# Reviewing a minibinder interface with thymidylate kinase

This site on an Oceanospirillaceae thymidylate kinase posed a problem of mixed chemistry. Aromatic and aliphatic side chains lay among acids and amides, so a binder had to cover greasy surface without stranding polar groups. The starting design, an 87-residue minibinder, approached it with its second and third helices.

Target sequence: MAFFIVLEGLDGVGKTTVARALTEDPYYTYLSTPGKELQPLRSAITEGLGESQTARALFYAATVQAEGERAAILLQQGKSVVMDRYSASTIAYAKARGVEIDLDATLSKVIKPDLTILLTLDEQERQRRLAQRGTTAEDQETLQPEFRQKVLTELRQRCDVEIDLTGCDEWEACFYTLLQFNAFLSTNRSPA

Starting binder: KLKKEDIDEIADEIFERVEEKFKEIIAAVDDEAEQIFVRNVWLLVKLFFKRLKKSGDGDERIKILERFMKYFKALIEEFVRRRRRRR

Co-folded model of the target and the binder:
């Protein structure tokens, strides 16, 4: 029995830290959108697509399709997947950037997660964490309250549960994440 | 005052007893979803001991252990309650 779990959230909330910690157990495999091969090329690709937010959104949608297919193979092998961002991220950010393509329709046939968890953090704490690691160009957008709120609104509509990580250390973040998955197992036993 | 070596020894003893208990629980579990549930609890225990061993300050280690015991007790109670309800 294998499950497809997605972690969603703004930059700096701790998604990657939690996903990497959980996937130290070989039952879980770490995936992300973009995947490991495209992640180092992401900036060059998005710059090469020019100023078109639609073209950039289609690039991210392609990575969702590709990583979803990779997840399906792993699930068939009996390995559960922890995906660091998936369709909810692609749709939420594209909508916040004013992209008018119907990405819900575009992505309607990708493999559906068994459980999508939204990780949130007090905004002042999130901004402190971003400042400590260095702020990227993409992080700059989520510093704007209007953009940030629009992204969070879309994510909340597309995630099954929300975990507020304010005041949590890394272990507590893993604890609450696995507690949600264990709650899912107690009521829902059919994998995707 | 507790030395780092004394705390490490206590942590190792606790880890061994907890590992033995999880081996017993896993051997008794025949339901696949329940096996995954227990695997997740064991993962949390492994991550806890990794964090404990990385800490160099004995006072910090005690605080970490106290927080863990609170959460771990709740996990065990939930697992036992789930098995009783299933019966």
């Amino acid at each position: 029995m294998a499950f497809f779990i997605v972690l969603e959230g703004l930059d700096g909330v701790g998604k990657t830290t939690v996903a990497r910690a959980l996937t130290e157990d070989p039952y879980y495999t770490y995936l992300s959108t973009p995947g490991k091969e495209l992640q180092p090329l992401r900036s060059a690709i998005t710059e090469g697509l020019g100023e078109s937010q639609t073209a950039r959104a289609l690039f991210y949608a392609a990575t969702v399709q590709a990583e979803g297919e990779r997840a399906a193979i792993l699930l068939q092998q009996g390995k559960s997947v922890v995906m660091d961002r998936y369709s909810a991220s692609t749709i939420a950010y594209a909508k916040a950037r004013g992209v008018e393509i119907d990405l819900d329709a575009t992505l309607s046939k990708v493999i559906k997660p068994d459980l999508t968890i939204l990780l949130t953090l007090d905004e002042q704490e999130r901004q402190r964490r971003l400042a400590q690691r260095g702020t990227t160009a993409e992080d700059q957008e989520t510093l704007q309250p209007e953009f940030r709120q629009k992204v969070l609104t879309e994510l909340r509509q597309r995630c099954d549960v929300e975990i507020d990580l304010t005041g949590c250390d890394e272990w507590e973040a893993c604890f609450y994440t696995l507690l949600q998955f264990n709650a899912f197992l107690s009521t829902n036993r059919s994998p995707a | 005052k507790l030395k780092k070596e004394d705390i490490d020894e206590i942590a190792d003893e606790i880890f061994e007893r907890v590992e033995e208990k999880f081996k017993e629980i896993i051997a008794a579990v025949d339901d696949e979803a329940e096996q995954i549930f227990v695997r997740n609890v064991w993962l949390l225990v492994k991550l806890f001991f990794k964090r404990l061993k990385k800490s160099g300050d004995g006072d910090e280690r005690i605080k970490i252990l106290e927080r863990f015991m609170k959460y771990f007790k709740a996990l065990i109670e939930e697992f036992v309650r789930r098995r009783r309800r299933r019966r």

All structures here were computed, and every effect on binding is a prediction rather than a measurement. Each variant was built on the incumbent, the best design at that point. Changed residues always belong to the binder, and the partners named for them belong to the target.

## 1. Leu43 to His, Leu47 to Val

On helix 2, Leu43 packed against the target's Leu22, Asp25, Tyr28 and Leu178, and Leu47 against Ala21 and Cys174. The pair was a large predicted loss for binding and was discarded. His43 hydrogen-bonded to the Ala21 backbone but kept only Leu178 of its old partners, while Val47 shifted to Trp171. Thinning the packing at neighboring positions together may have been too costly.

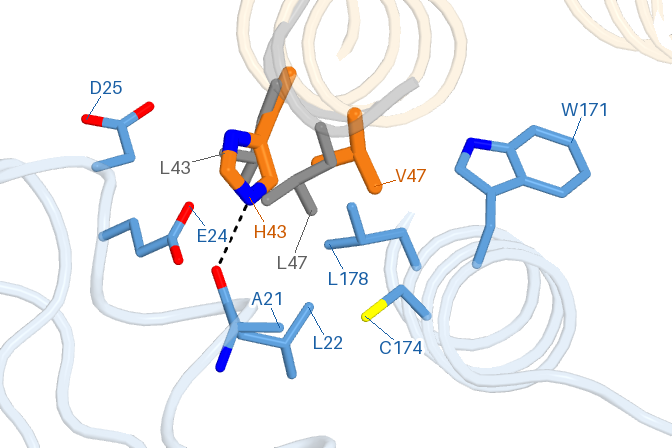
Leu43 to His and Leu47 to Val near target Ala21, Leu22 and Leu178, with old side chains gray, new ones orange and target residues blue. These views use one predicted model apiece and draw its polar contacts as dashes; the text goes by what most predictions agree on, which may be fewer bonds.

## 2. Arg39 to Leu, Leu47 to Tyr

Arg39 formed a salt bridge with Asp25 and touched Tyr27; Leu47 lay against Ala21 and Cys174. Following these changes, predicted binding was reduced, and the incumbent stayed. Leu39 kept only Tyr27. Tyr47 reached Glu170 and Trp171 but left Cys174, and the binder's Leu43 and Leu44 lost packing, suggesting that the ring displaced its neighbors.

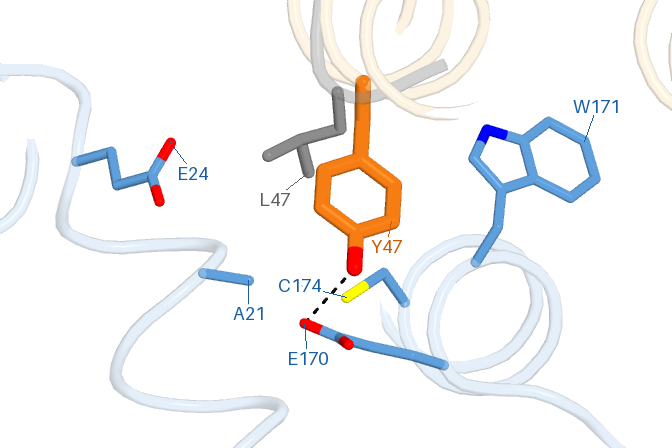
Leu47 to Tyr near target Ala21, Glu170, Trp171 and Cys174.

## 3. Asn40 to Gly, Arg67 to Tyr

Asn40 hydrogen-bonded to Tyr28 and Asn182 at the center of the interface. Arg67, on helix 3, paired with Asp169 and Glu172. Versus the incumbent, this variant was probably a far weaker binder, and it was dropped. Modeling found no reliable arrangement for the complex. Losing either polar anchor could have been responsible, as could glycine's tendency to loosen helices.

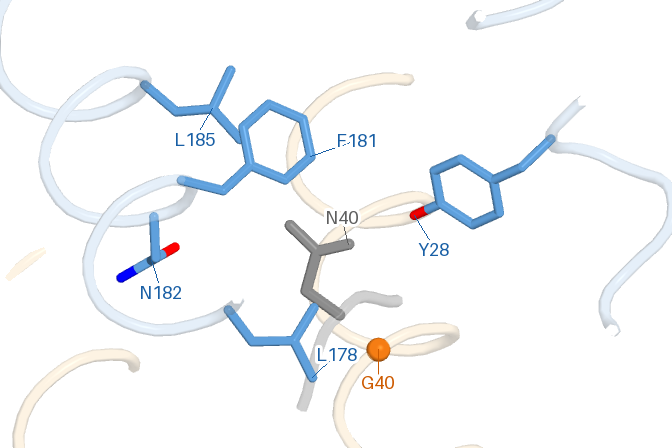
Asn40 to Gly near target Tyr28, Leu178 and Asn182.

## 4. Leu44 to Lys, Leu75 to Phe

Leu44 sat among Trp171, Cys174, Phe175 and Leu178, and Leu75 also touched Phe175. With both replaced, the binder appeared in the models to bind much less tightly, so neither change was kept. It could not be placed confidently on the target. Burying lysine's charge in a hydrophobic patch was the likelier cause, though Phe75 might have added crowding.

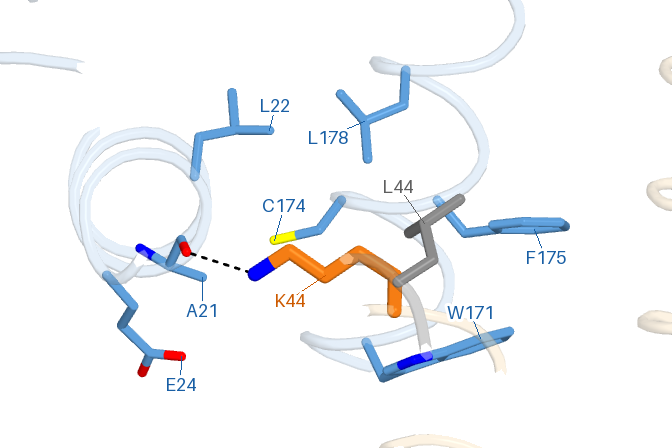
Leu44 to Lys near target Trp171, Cys174, Phe175 and Leu178.

## 5. Phe68 to Trp, Tyr71 to Lys

Phe68 touched Trp171, while Tyr71 covered Trp171, Glu172 and Phe175 and hydrogen-bonded to Glu172. Once both changes were in, predicted affinity was essentially unchanged, and the incumbent stood. Trp68 still met Trp171. Lys71 retained the packing and hydrogen-bonded to Tyr176 instead, its long carbon chain apparently substituting for the ring.

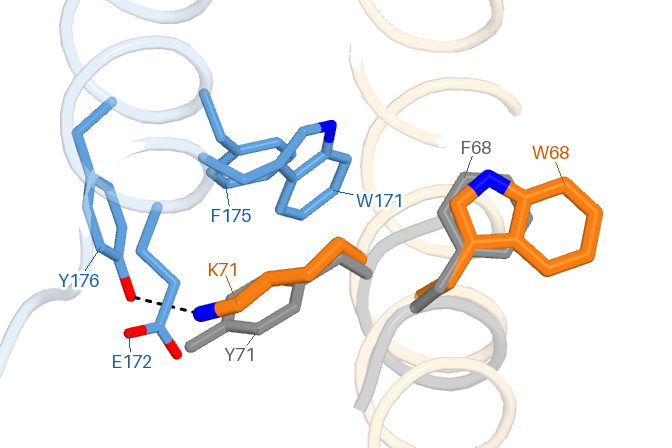
Phe68 to Trp and Tyr71 to Lys near target Trp171, Glu172, Phe175 and Tyr176.

## 6. Phe37 to Gln, Ile64 to Leu

Phe37 rested on Asn182, and Ile64 had no consistent partner. Adding these changes was expected to make binding tighter, and the variant became the incumbent. Gln37 hydrogen-bonded with Asn182 and Ser186 and touched Leu185, although the binder's Asn40 lost some packing. Removing a bulky ring from this polar spot plausibly helped, but Leu64, still without steady contact, could have contributed indirectly.

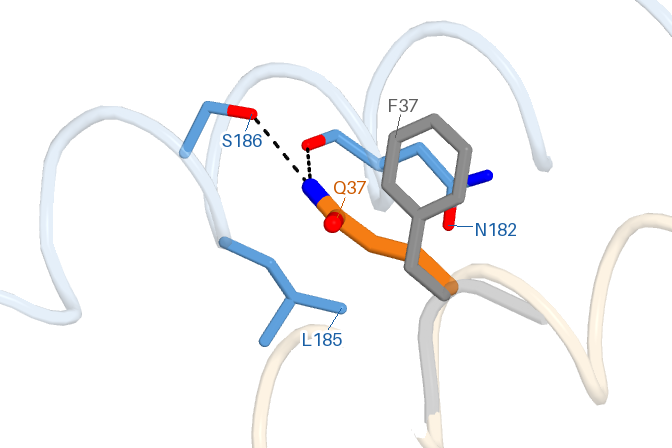
Phe37 to Gln near target Asn182, Leu185 and Ser186.

## 7. Tyr71 to Phe, Arg82 to Glu

Tyr71 now also packed on Tyr176 and kept its bond to Glu172; Arg82 touched Ala183. The changes were a predicted non-event for binding and were left behind. Phe71 preserved the packing without the hydrogen bond, and Glu82 only grazed Ser186. Neither the hydroxyl nor the positive charge seemed essential.

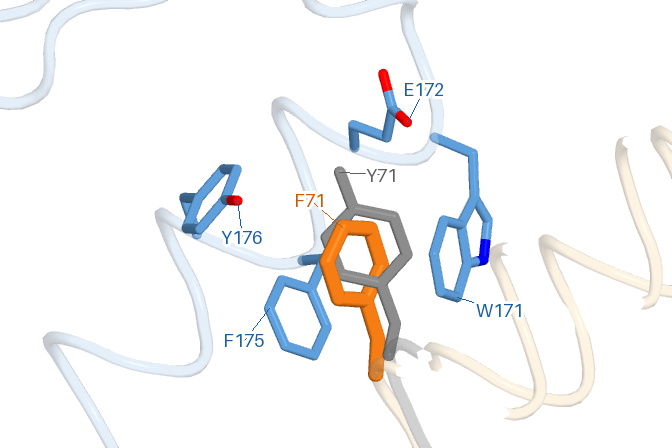
Tyr71 to Phe near target Trp171, Glu172, Phe175 and Tyr176.

## 8. Glu32 to Arg, Lys50 to Arg

Glu32 touched Met1 and hydrogen-bonded to its backbone, while Lys50 paired with Glu24. Following the changes, computed binding was about the same, and the incumbent remained. Arg32 kept the packing but lost the bond, and Arg50 preserved the salt bridge. The binder's Lys46 lost its bridge to Asp25, so these peripheral polar contacts looked forgiving.

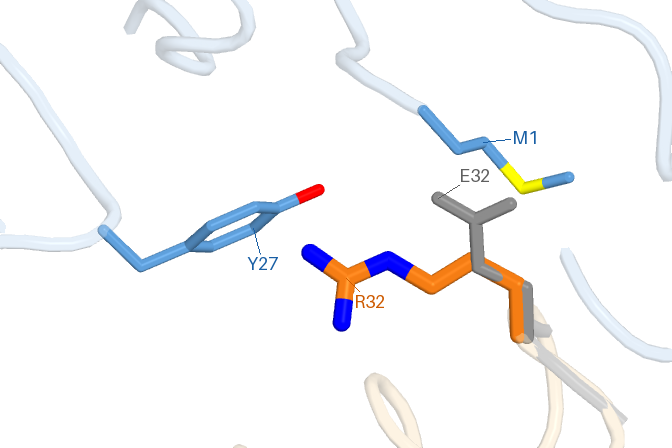
Glu32 to Arg near target Met1 and Tyr27.

## 9. Leu44 to Ile, Arg82 to Tyr

Leu44 occupied the hydrophobic patch running from Trp171 to Leu178, and Arg82 lay on Ala183. Versus the incumbent, this was probably an equally good binder, and it was not adopted. Ile44 packed only on Phe175 and Leu178, while Tyr82 met Ser186 and hydrogen-bonded to Arg189. Either reduced hydrophobic coverage sufficed or the tyrosine compensated.

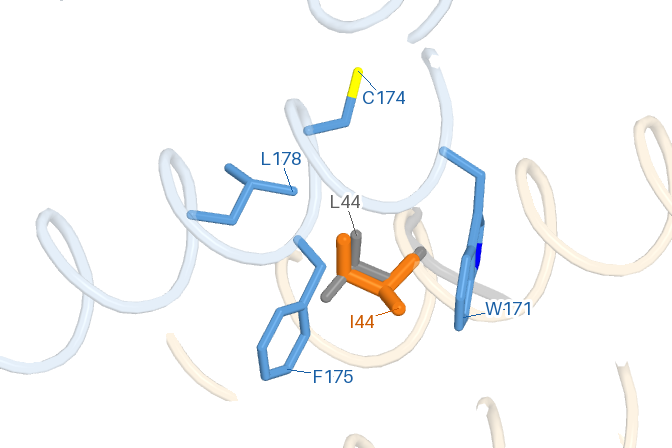
Leu44 to Ile near target Trp171, Phe175 and Leu178.

## 10. Ile36 to Val, Lys46 to Ile

Ile36 nestled among Met1, Phe3, Tyr27, Phe181 and Leu185, and Lys46 bridged to Asp25. With these changes, the modeled binder appeared to hold just as tightly, leaving the incumbent in place. Val36 gave up Met1 and Phe3, and Ile46 merely brushed Glu24. A smaller branched side chain seemed adequate in the cluster.

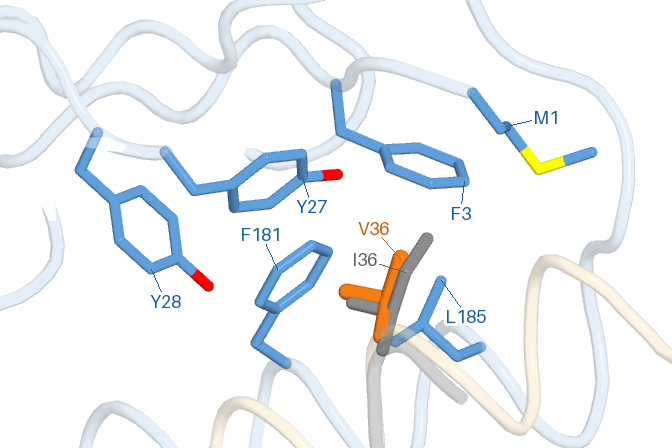
Ile36 to Val near target Tyr27, Phe181 and Leu185.

## 11. Gln37 to Gly, Leu44 to Met

Gln37 bonded with Asn182 and Ser186, and Leu44 lay between Trp171 and Leu178. Once both were replaced, predicted affinity barely moved, and neither change was retained. Gly37 kept only a backbone hydrogen bond to Asn182, while Met44 packed on Phe175, Leu178 and Leu179. Unless methionine compensated, shedding phenylalanine at 37 may have mattered more than gaining glutamine's bonds.

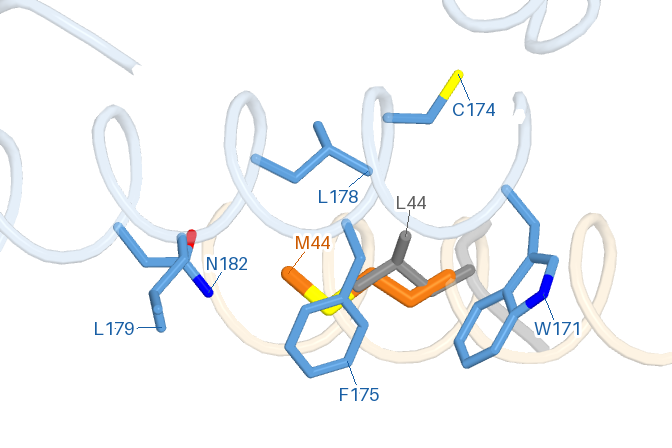
Leu44 to Met near target Phe175, Leu178 and Leu179.

## 12. Arg39 to Val, Arg67 to Lys

Arg39 paired with Asp25 and touched Tyr27; Arg67 paired with Asp169 and Glu172. Adding the changes made no real difference to predicted binding, so the incumbent stayed. Lys67 kept both bridges, and Val39 kept only Tyr27. The bridge from 39 looked dispensable, which pointed toward Tyr47 as the problem in variant 2.

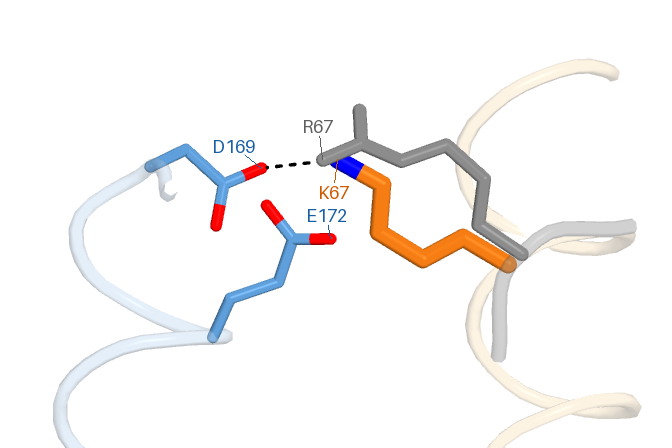
Arg67 to Lys near target Asp169 and Glu172.

## 13. Ile36 to Tyr, Asn40 to Tyr

Ile36 filled the cluster around Phe181 and Leu185, and Asn40, a turn away, bonded to Tyr28 and Asn182. The pair was a large predicted loss and was rejected. Tyr36 gained hydrogen bonds to Met1, Ala2 and Tyr27 but left Phe181 and Leu185. Tyr40 lost both of asparagine's bonds, and the binder's Gln37 lost its bonds to Asn182. Together, the rings were probably too bulky.

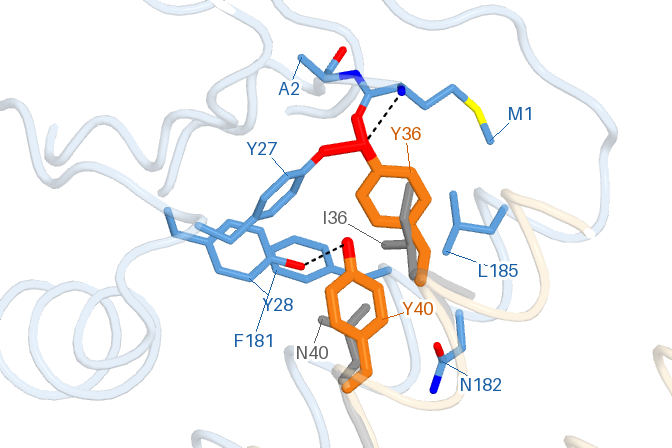
Ile36 to Tyr and Asn40 to Tyr near target Tyr27, Tyr28, Phe181 and Asn182.

## 14. Phe68 to Glu, Tyr71 to Leu

Phe68 touched Trp171, and Tyr71 spanned Trp171, Glu172, Phe175 and Tyr176. Following these changes, modeled binding was practically unaltered, and the incumbent held. Leu71 kept that packing, and Glu68 still touched Trp171 despite approaching the like-charged Asp169. Neither position seemed to need an aromatic ring.

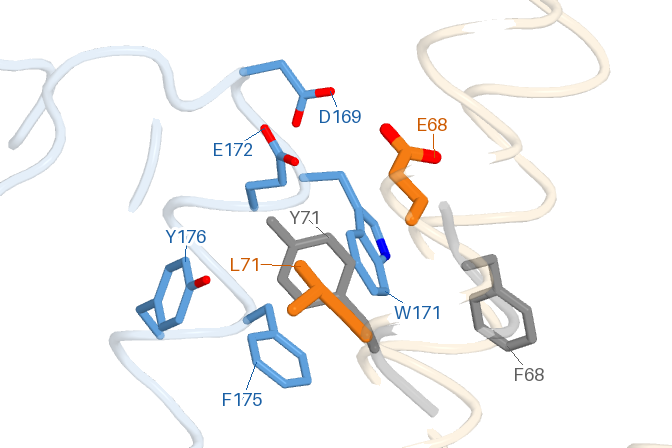
Phe68 to Glu and Tyr71 to Leu near target Asp169, Trp171 and Phe175.

## 15. Val18 to Met, Leu44 to Trp

Val18, on helix 1, had no regular target contact, while Leu44 touched Trp171, Cys174, Phe175 and Leu178. Versus the incumbent, this variant was probably the stronger binder, and it took over. Trp44 packed on Trp171 and Phe175 and hydrogen-bonded to the Trp171 backbone; the binder's Arg51 and Arg67 also settled against Trp171. The indole plausibly suited this aromatic patch, though an indirect effect of Met18, still off the interface, could not be excluded.

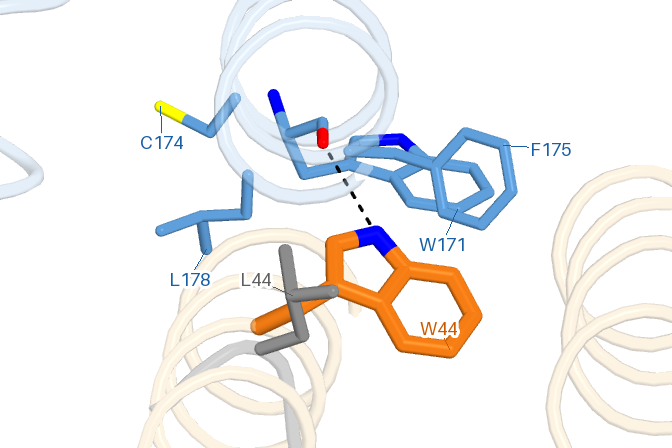
Leu44 to Trp near target Trp171, Cys174, Phe175 and Leu178.

## 16. Ala33 to Ile, Leu43 to His

Ala33 skimmed Met1, Leu185 and Arg189, and Leu43 packed on Leu22, Asp25, Tyr28 and Leu178. With both changes, the binder appeared in the models to bind just as tightly, and the incumbent stood. Ile33 packed on alanine's partners and Phe3. His43 bonded to the Ala21 and Leu22 backbones and touched Leu22, Glu24 and Asp25. Its tolerance here suggested that variant 1 suffered from Val47 or the combination, although the background differed.

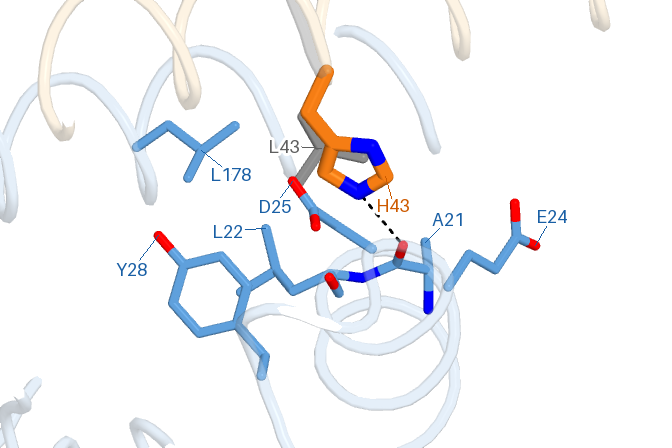
Leu43 to His near target Ala21, Leu22, Glu24 and Asp25.

## 17. Ala33 to Ile, Lys50 to Arg

Ala33 made only glancing contacts, and Lys50 paired with Glu24. Once the changes were in, predicted affinity was about level, so they were not kept. Arg50 added a bridge to Glu170. Ile33 again packed on Met1 while the binder's Ile36 lost it, so the extra bulk may partly have redistributed existing contact.

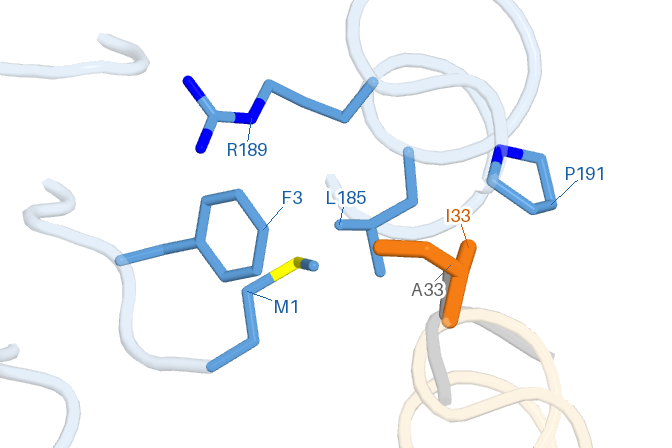
Ala33 to Ile near target Met1, Phe3, Leu185 and Arg189.

## What the predictions favor

The best design overall was variant 15, carrying Val18 to Met, Phe37 to Gln, Leu44 to Trp and Ile64 to Leu. It was predicted to bind better than the start, with a confidently modeled interface in which Leu64 also reached the target's Trp171.

Final binder: KLKKEDIDEIADEIFERMEEKFKEIIAAVDDEAEQIQVRNVWLWVKLFFKRLKKSGDGDERIKLLERFMKYFKALIEEFVRRRRRRR

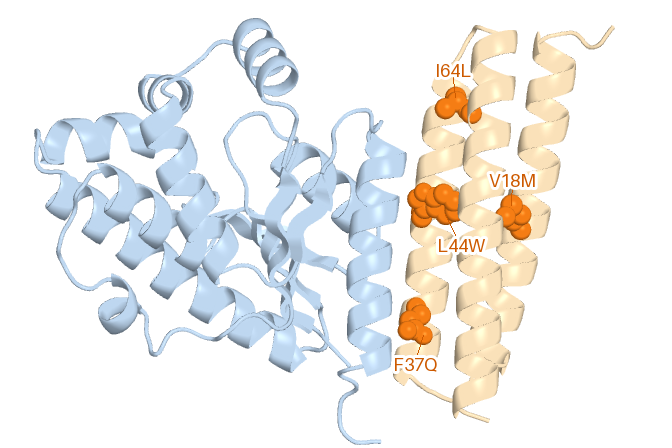
The final complex, with the target pale blue, the binder pale orange and side chains that differ from the start as orange spheres.

Because changes came in pairs, preferences for single positions remain inferences. Along binder helix 2, the predictions favored a compact aliphatic residue at 36 for the target's Phe181 and Leu185, and asparagine at 40 for Tyr28 and Asn182. They also favored glutamine or glycine over phenylalanine at 37, leucine at 47, and leucine or possibly histidine at 43. Position 44 suited a hydrophobic side chain against the target's Phe175, with tryptophan in the best design.

On helix 3, they supported a positive charge at 67 facing the target's Asp169 and Glu172, and enough hydrocarbon at 71 to cover Trp171 and Phe175. Binder positions 32, 33, 39, 46, 50, 68 and 82 tolerated substitution. The changes to avoid, on these predictions, were charge at 44, paired rings at 36 and 40, valine or tyrosine at 47, and removing the polar anchors at 40 and 67 together.